# Nanobody mutations against a PqqD family protein

The target is a PqqD family protein from the Bacteria candidate phyla, possibly a single domain of it. The site lies where strands meet helices, and mixes hydrophobic and acidic side chains.

Target sequence: MEESFKPRISCRFKIRQDIESWIGFFETRGVLTFNEAGAFIAGQMEGGKTIRQIGEAAKDRFPNMEDPMNEVISIAEQLKEAGLFE

Starting nanobody: QVQLVESGGGLVQAGGSLRLSCGASGTSVTRLSVGWYRQASGKQRELVASIDTYGRTDYADSVKGRFTISRDNAKNTVYLQMNSLKPEDTAVYYCKAEGRGRMIKTDYWGQGTQVTVSS

All structures and effects on binding here are computed, not measured. Numbering runs sequentially along each chain, without an antibody scheme. Mutated positions are the binder's, and the residues they touch are the target's. Each trial builds on, and is compared with, the best design so far.

## T to R at position 27, M to F at position 103

In CDR1, T27 hydrogen bonds to E81. In CDR3, M103 bonds backbone to backbone with N35 and rests against A37, G38, M65, E71 and I75. What is the verdict on changing both?

Unfavourable: predicted binding goes down. The variant has no reliable placement, and neither mutation can be singled out.

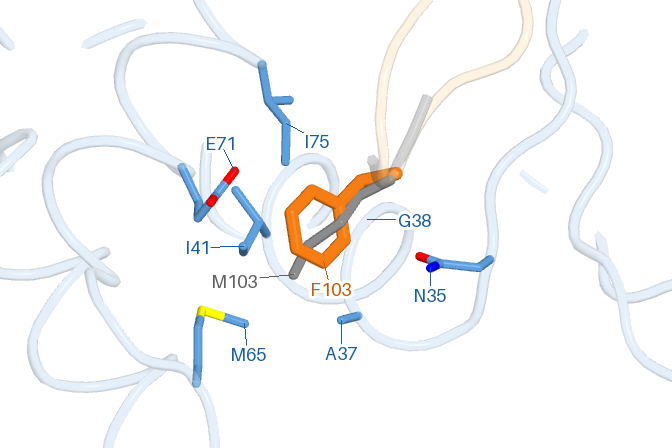
M to F at position 103 near the target's N35, E71 and I75, with the old side chain gray, the new one orange and target residues blue. Only one of the repeated predictions is pictured each time, with dashes for its possible hydrogen bonds; some don't hold up in repeat predictions, and the text doesn't count them.

## T to V at position 27, I to L at position 104

T27 offers E81 a hydroxyl, while CDR3's I104 sits against F34, I75, Q78 and L79. Is this variant worth pursuing?

No, it is predicted to bind worse, and its pose is uncertain. Valine's missing hydroxyl or leucine's different branching could be responsible.

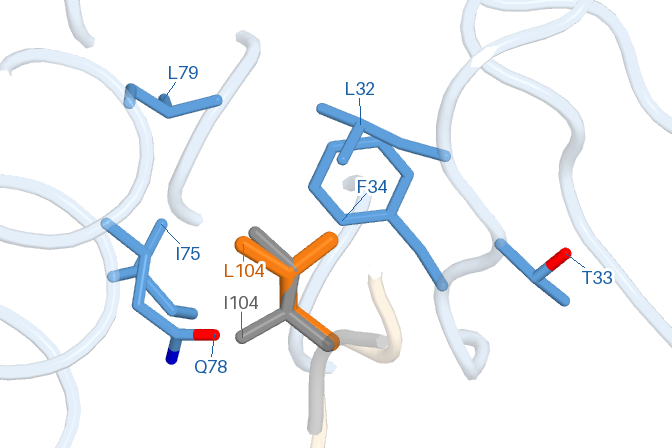
I to L at position 104 near the target's F34, I75, Q78 and L79.

## G to Y at position 26, T to F at position 27

G26 only grazes E81, the partner of T27. How would binding shift with aromatic rings at both CDR1 positions?

It is expected to weaken. No dependable pose emerges, though rings may suit this charged spot poorly.

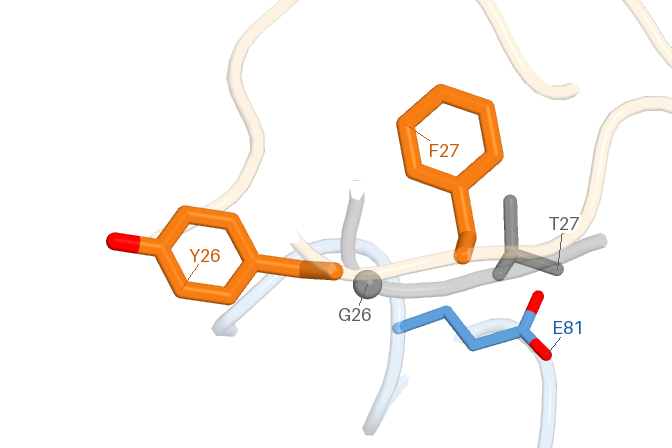
G to Y at position 26 and T to F at position 27, laid onto the earlier pose beside the target's E81.

## M to Y at position 103

M103 lies across the patch from N35 to I75. Would tyrosine be worth keeping there?

Yes, modelled binding improves, and it is carried forward. Y103 retains the N35 backbone bond but leaves G38 and I75. The binder's R102 and W109 gain hydrogen bonds to N35 and R29, and its Y108 reaches F26, so the benefit may come from how the whole loop settles.

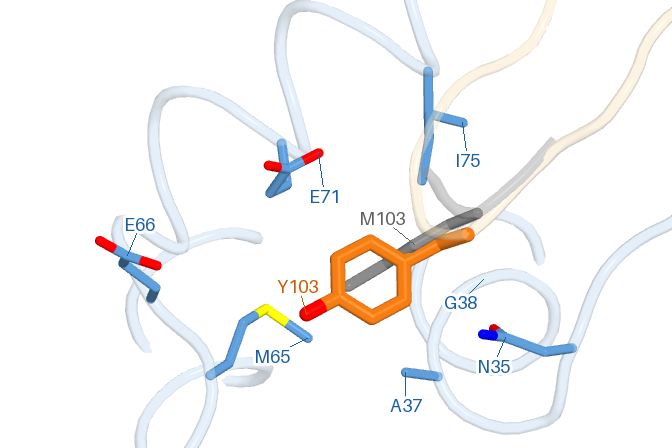
M to Y at position 103 near the target's N35, A37, M65 and E71.

## G to P at position 26, Y to F at position 108

G26 hardly meets E81, while CDR3's Y108 leans on F26 and A82. How does this pair fare?

Unfavourably: computed binding drops, with no trustworthy pose. Proline stiffens the backbone and phenylalanine lacks a hydroxyl, and either could matter.

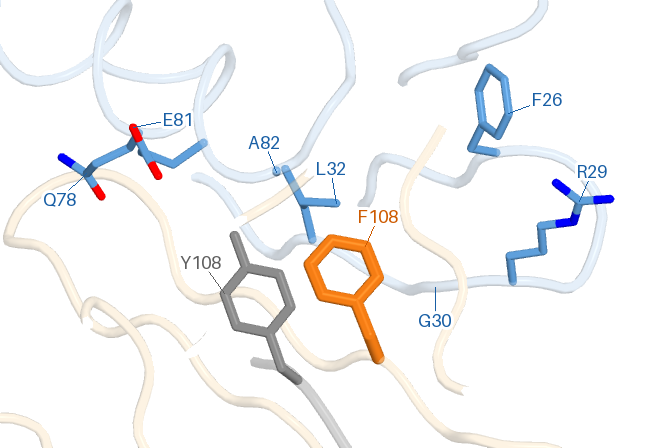
Y to F at position 108 near the target's F26 and A82.

## G to R at position 99, K to R at position 105

In CDR3, G99 just brushes Q78, and K105 pairs its backbone with the target's T33. Is the variant worth pursuing?

Yes, it is predicted to bind better, and both mutations stay. R99 lies against Q78 and forms a salt bridge with E81, while R105 keeps the backbone bond. The new charge pairing plausibly outweighs hydrogen bonds lost by the binder's T106 and W109, though neither mutation is tested alone.

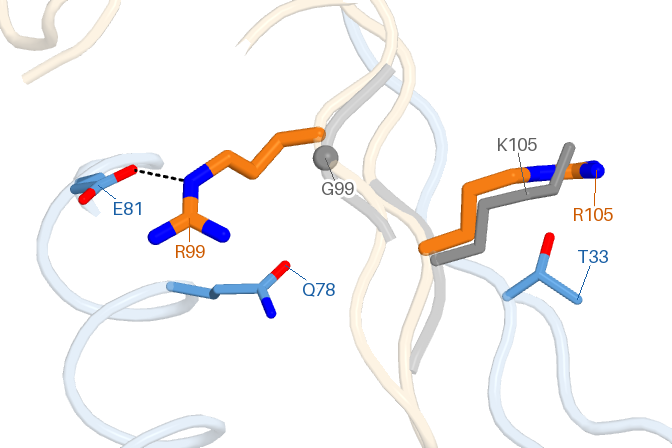
G to R at position 99 and K to R at position 105 near the target's T33, Q78 and E81.

## Y to W at position 108

Y108 touches both F26 and A82. How would a larger ring shift binding?

The prediction is that it weakens. W108 keeps F26 but loses A82, suggesting that tryptophan fits between them less well.

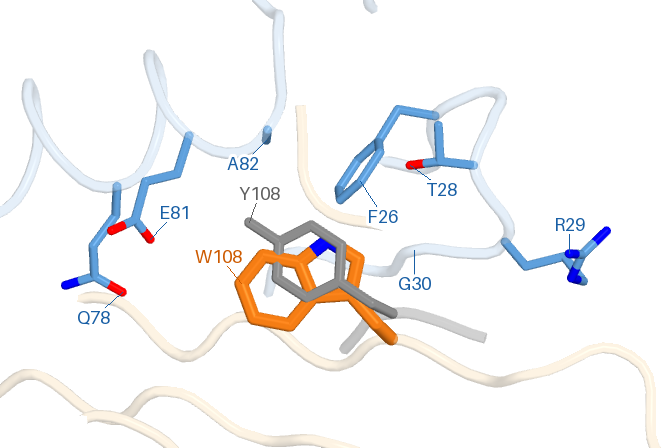
Y to W at position 108 near the target's F26 and A82.

## T to E at position 27

At this stage T27 makes only glancing contact with E81. Would glutamate be worth adopting?

No, modelled binding declines sharply, and the binder has no convincing placement. Repulsion from the acidic E81 is a likely cause.

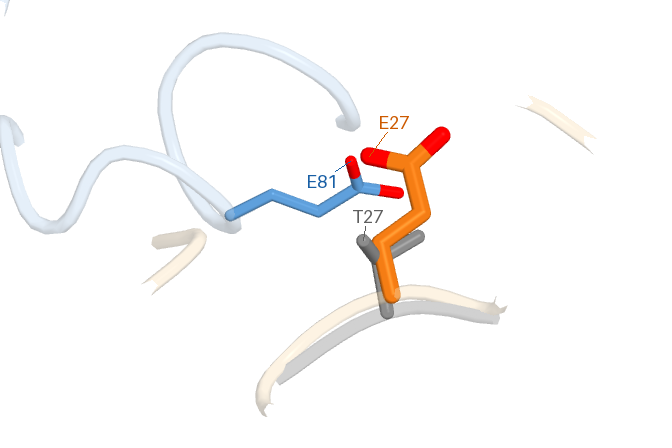
T to E at position 27, laid onto the earlier pose beside the target's E81.

## S to T at position 33, I to A at position 104

CDR1's S33 has no lasting target contact, while I104 touches L32, F34, I75, Q78 and L79. What is the verdict?

Favourable: predicted binding rises, and both are kept. The binder's T33 stays off the interface. A104 touches F34 and hydrogen bonds to Q78 through its backbone, and the binder's T106 and W109 regain their bonds to Q78 and R29. A smaller side chain may let the loop sit closer, although threonine could contribute indirectly.

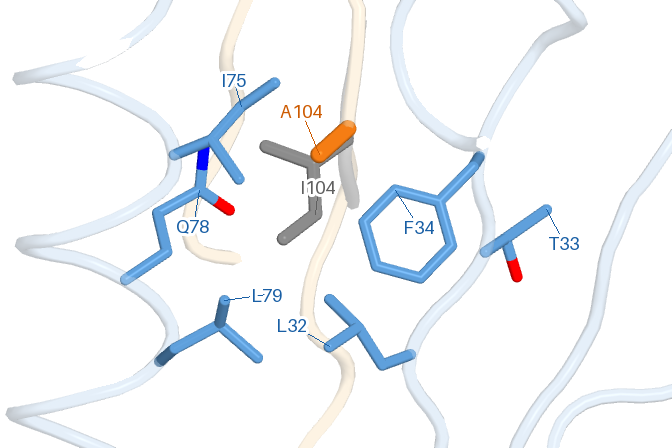
I to A at position 104 near the target's F34, I75 and Q78.

## Y to S at position 103

Y103 covers N35, A37, M65 and E71. Is a serine variant worth pursuing?

Yes, it is expected to bind better, so serine stays. S103 gives up that packing, keeps the N35 backbone bond, and hydrogen bonds to E71 through both backbone and side chain. Satisfying this carboxylate seems more valuable than covering the patch.

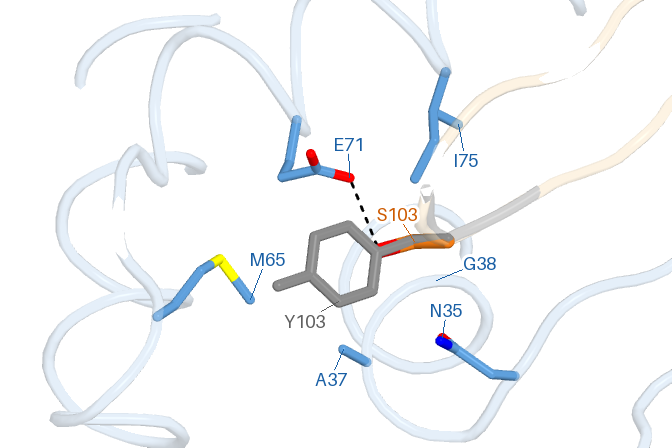
Y to S at position 103 near the target's N35, A37 and E71.

## A to E at position 104, Y to G at position 108

A104 contacts F34 and Q78, and Y108 rests on F26 and A82. How would binding respond?

It is predicted to weaken greatly, and no reliable pose remains. A charge in a hydrophobic spot and the loss of a ring are both plausible costs.

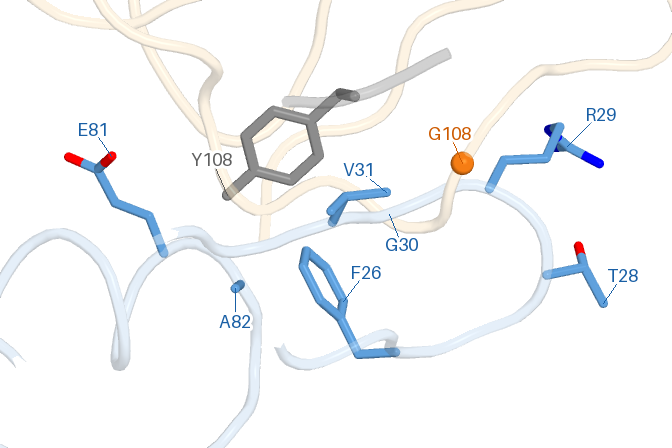
Y to G at position 108, laid onto the earlier pose near the target's F26 and A82.

## A to G at position 104, Y to I at position 108

A104's methyl meets F34, and Y108's ring meets F26 and A82. Would these replacements be worth keeping?

No, computed binding falls steeply, leaving the pose uncertain. Glycine may loosen the loop and isoleucine may be a poor substitute for a flat ring, but their effects cannot be separated.

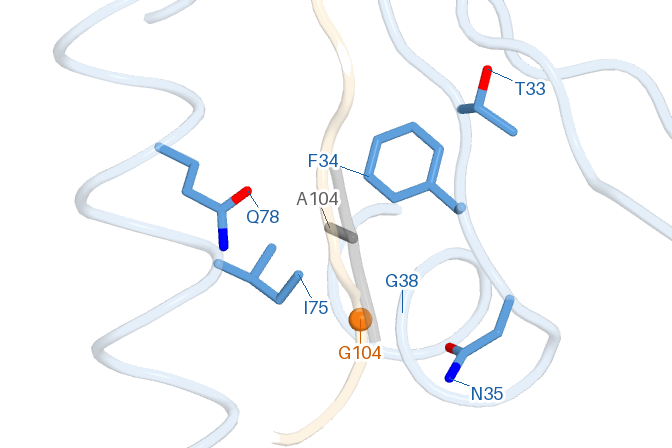
A to G at position 104 near the target's F34, I75 and Q78.

## G to S at position 101, R to K at position 102

In CDR3, G101 skims S74 and Q78, while R102 forms a salt bridge with E66 and leans on E71. How does the pair rate?

Favourably: modelled binding goes up, and both carry forward. S101 hydrogen bonds to E71 and Q78. K102 preserves the salt bridge and bonds to E71 through its backbone, and the binder's A104 now reaches I75. The richer polar network probably explains their joint gain.

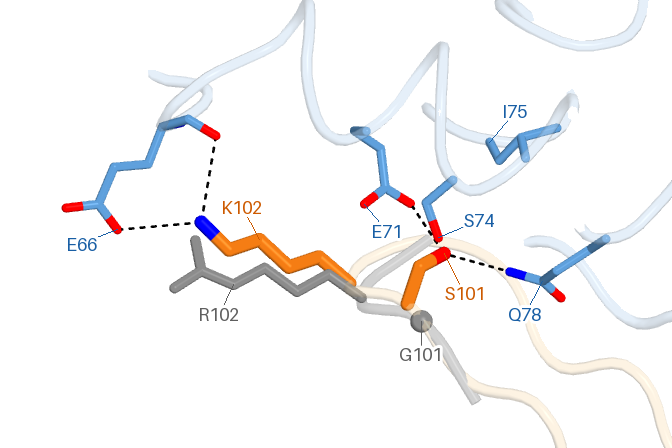
G to S at position 101 and R to K at position 102 near the target's E66, E71 and Q78.

## S to F at position 103, D to E at position 107

S103 bonds to N35 and E71, and CDR3's D107 pairs its backbone with V31. Is this variant worth pursuing?

No, it is predicted to bind worse. E107 keeps the pairing and F103 packs broadly, even reaching I41, but positions 101 to 103 lose their hydrogen bonds to E71. The added packing apparently cannot compensate, though E107 may share the blame.

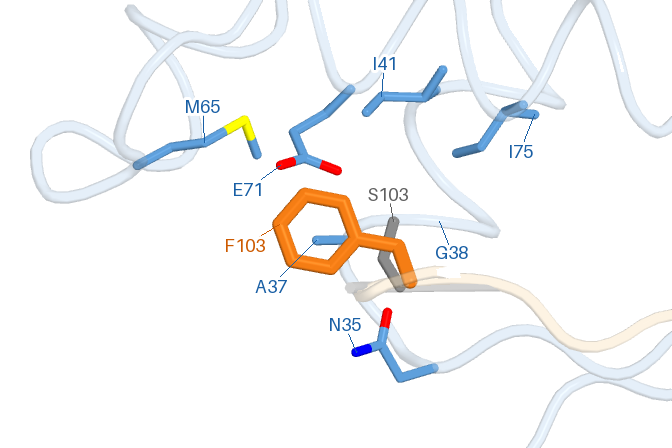
S to F at position 103 near the target's N35, I41, M65, E71 and I75.

## S to N at position 103, A to I at position 104

S103 holds N35 and E71, while A104 touches F34 and I75. How would enlarging both shift binding?

It is expected to weaken. N103 hydrogen bonds to N35 and E71, and I104 adds L32 and Q78. However, the binder's R99 and K102 lose salt bridges to E77 and E66, and its S101 lets go of E71, suggesting a displaced loop.

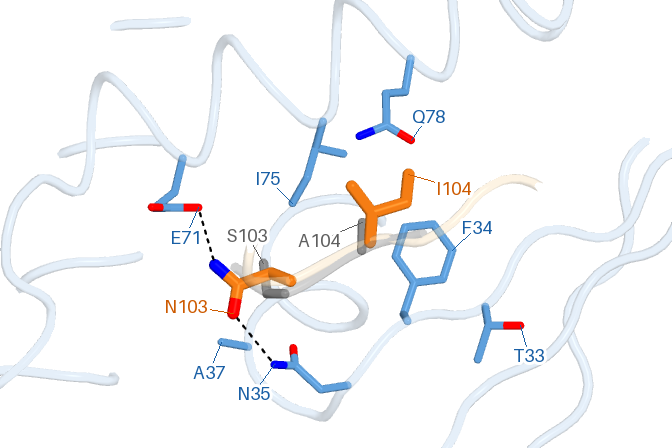
S to N at position 103 and A to I at position 104 near the target's F34, N35, E71 and Q78.

## A to I at position 104

A104 sits against F34 and I75. Would isoleucine alone be worth adopting?

No, predicted binding declines. I104 again adds L32 and Q78, but the binder's S101 and K102 lose their hydrogen bonds to E71. Bulk here seems to pull neighbouring residues out of position.

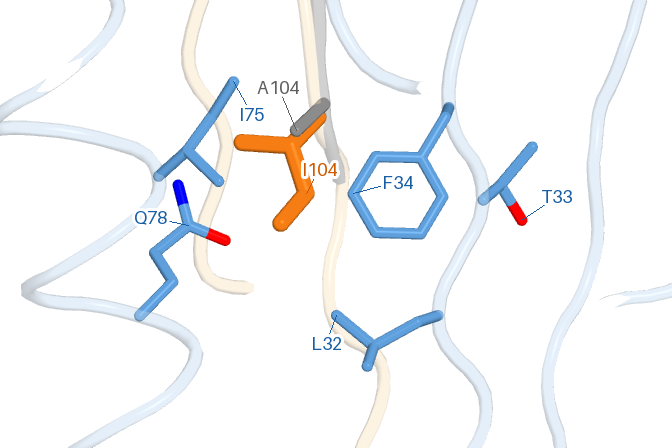
A to I at position 104 near the target's L32, F34, I75 and Q78.

## What this target wants from a binder

The best design overall carries T33, R99, S101, K102, S103, A104 and R105. It is predicted to bind far better than the start, with a confidently modelled interface.

Final nanobody: QVQLVESGGGLVQAGGSLRLSCGASGTSVTRLTVGWYRQASGKQRELVASIDTYGRTDYADSVKGRFTISRDNAKNTVYLQMNSLKPEDTAVYYCKAERRSKSARTDYWGQGTQVTVSS

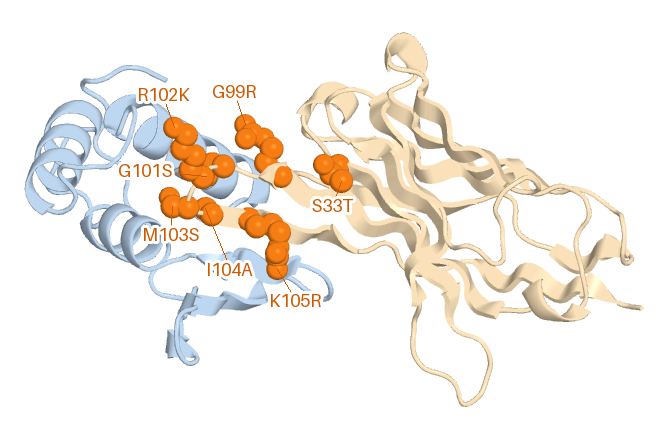
The final complex, with the target pale blue, the binder pale orange and side chains that differ from the start as orange spheres.

The predictions favor a binder whose CDR3 and adjoining framework pair backbone to backbone with the target, through positions 103, 105, 107 and 109 against N35, T33, V31 and R29. They favor positive side chains facing its acids, with the binder's R31 at E81, R99 at E77 and E81, and K102 at E66. Serines at 101 and 103 suit the target's E71, alanine at 104 suits F34 and I75, and tyrosine at 108 suits F26 and A82. Threonines at 27 and 106 supply hydrogen bonds to the target's E81 and Q78.

They argue against an acid at binder position 27, tryptophan at 108, and added bulk at 103 or 104 that buys packing at the expense of hydrogen bonds to the target's E71.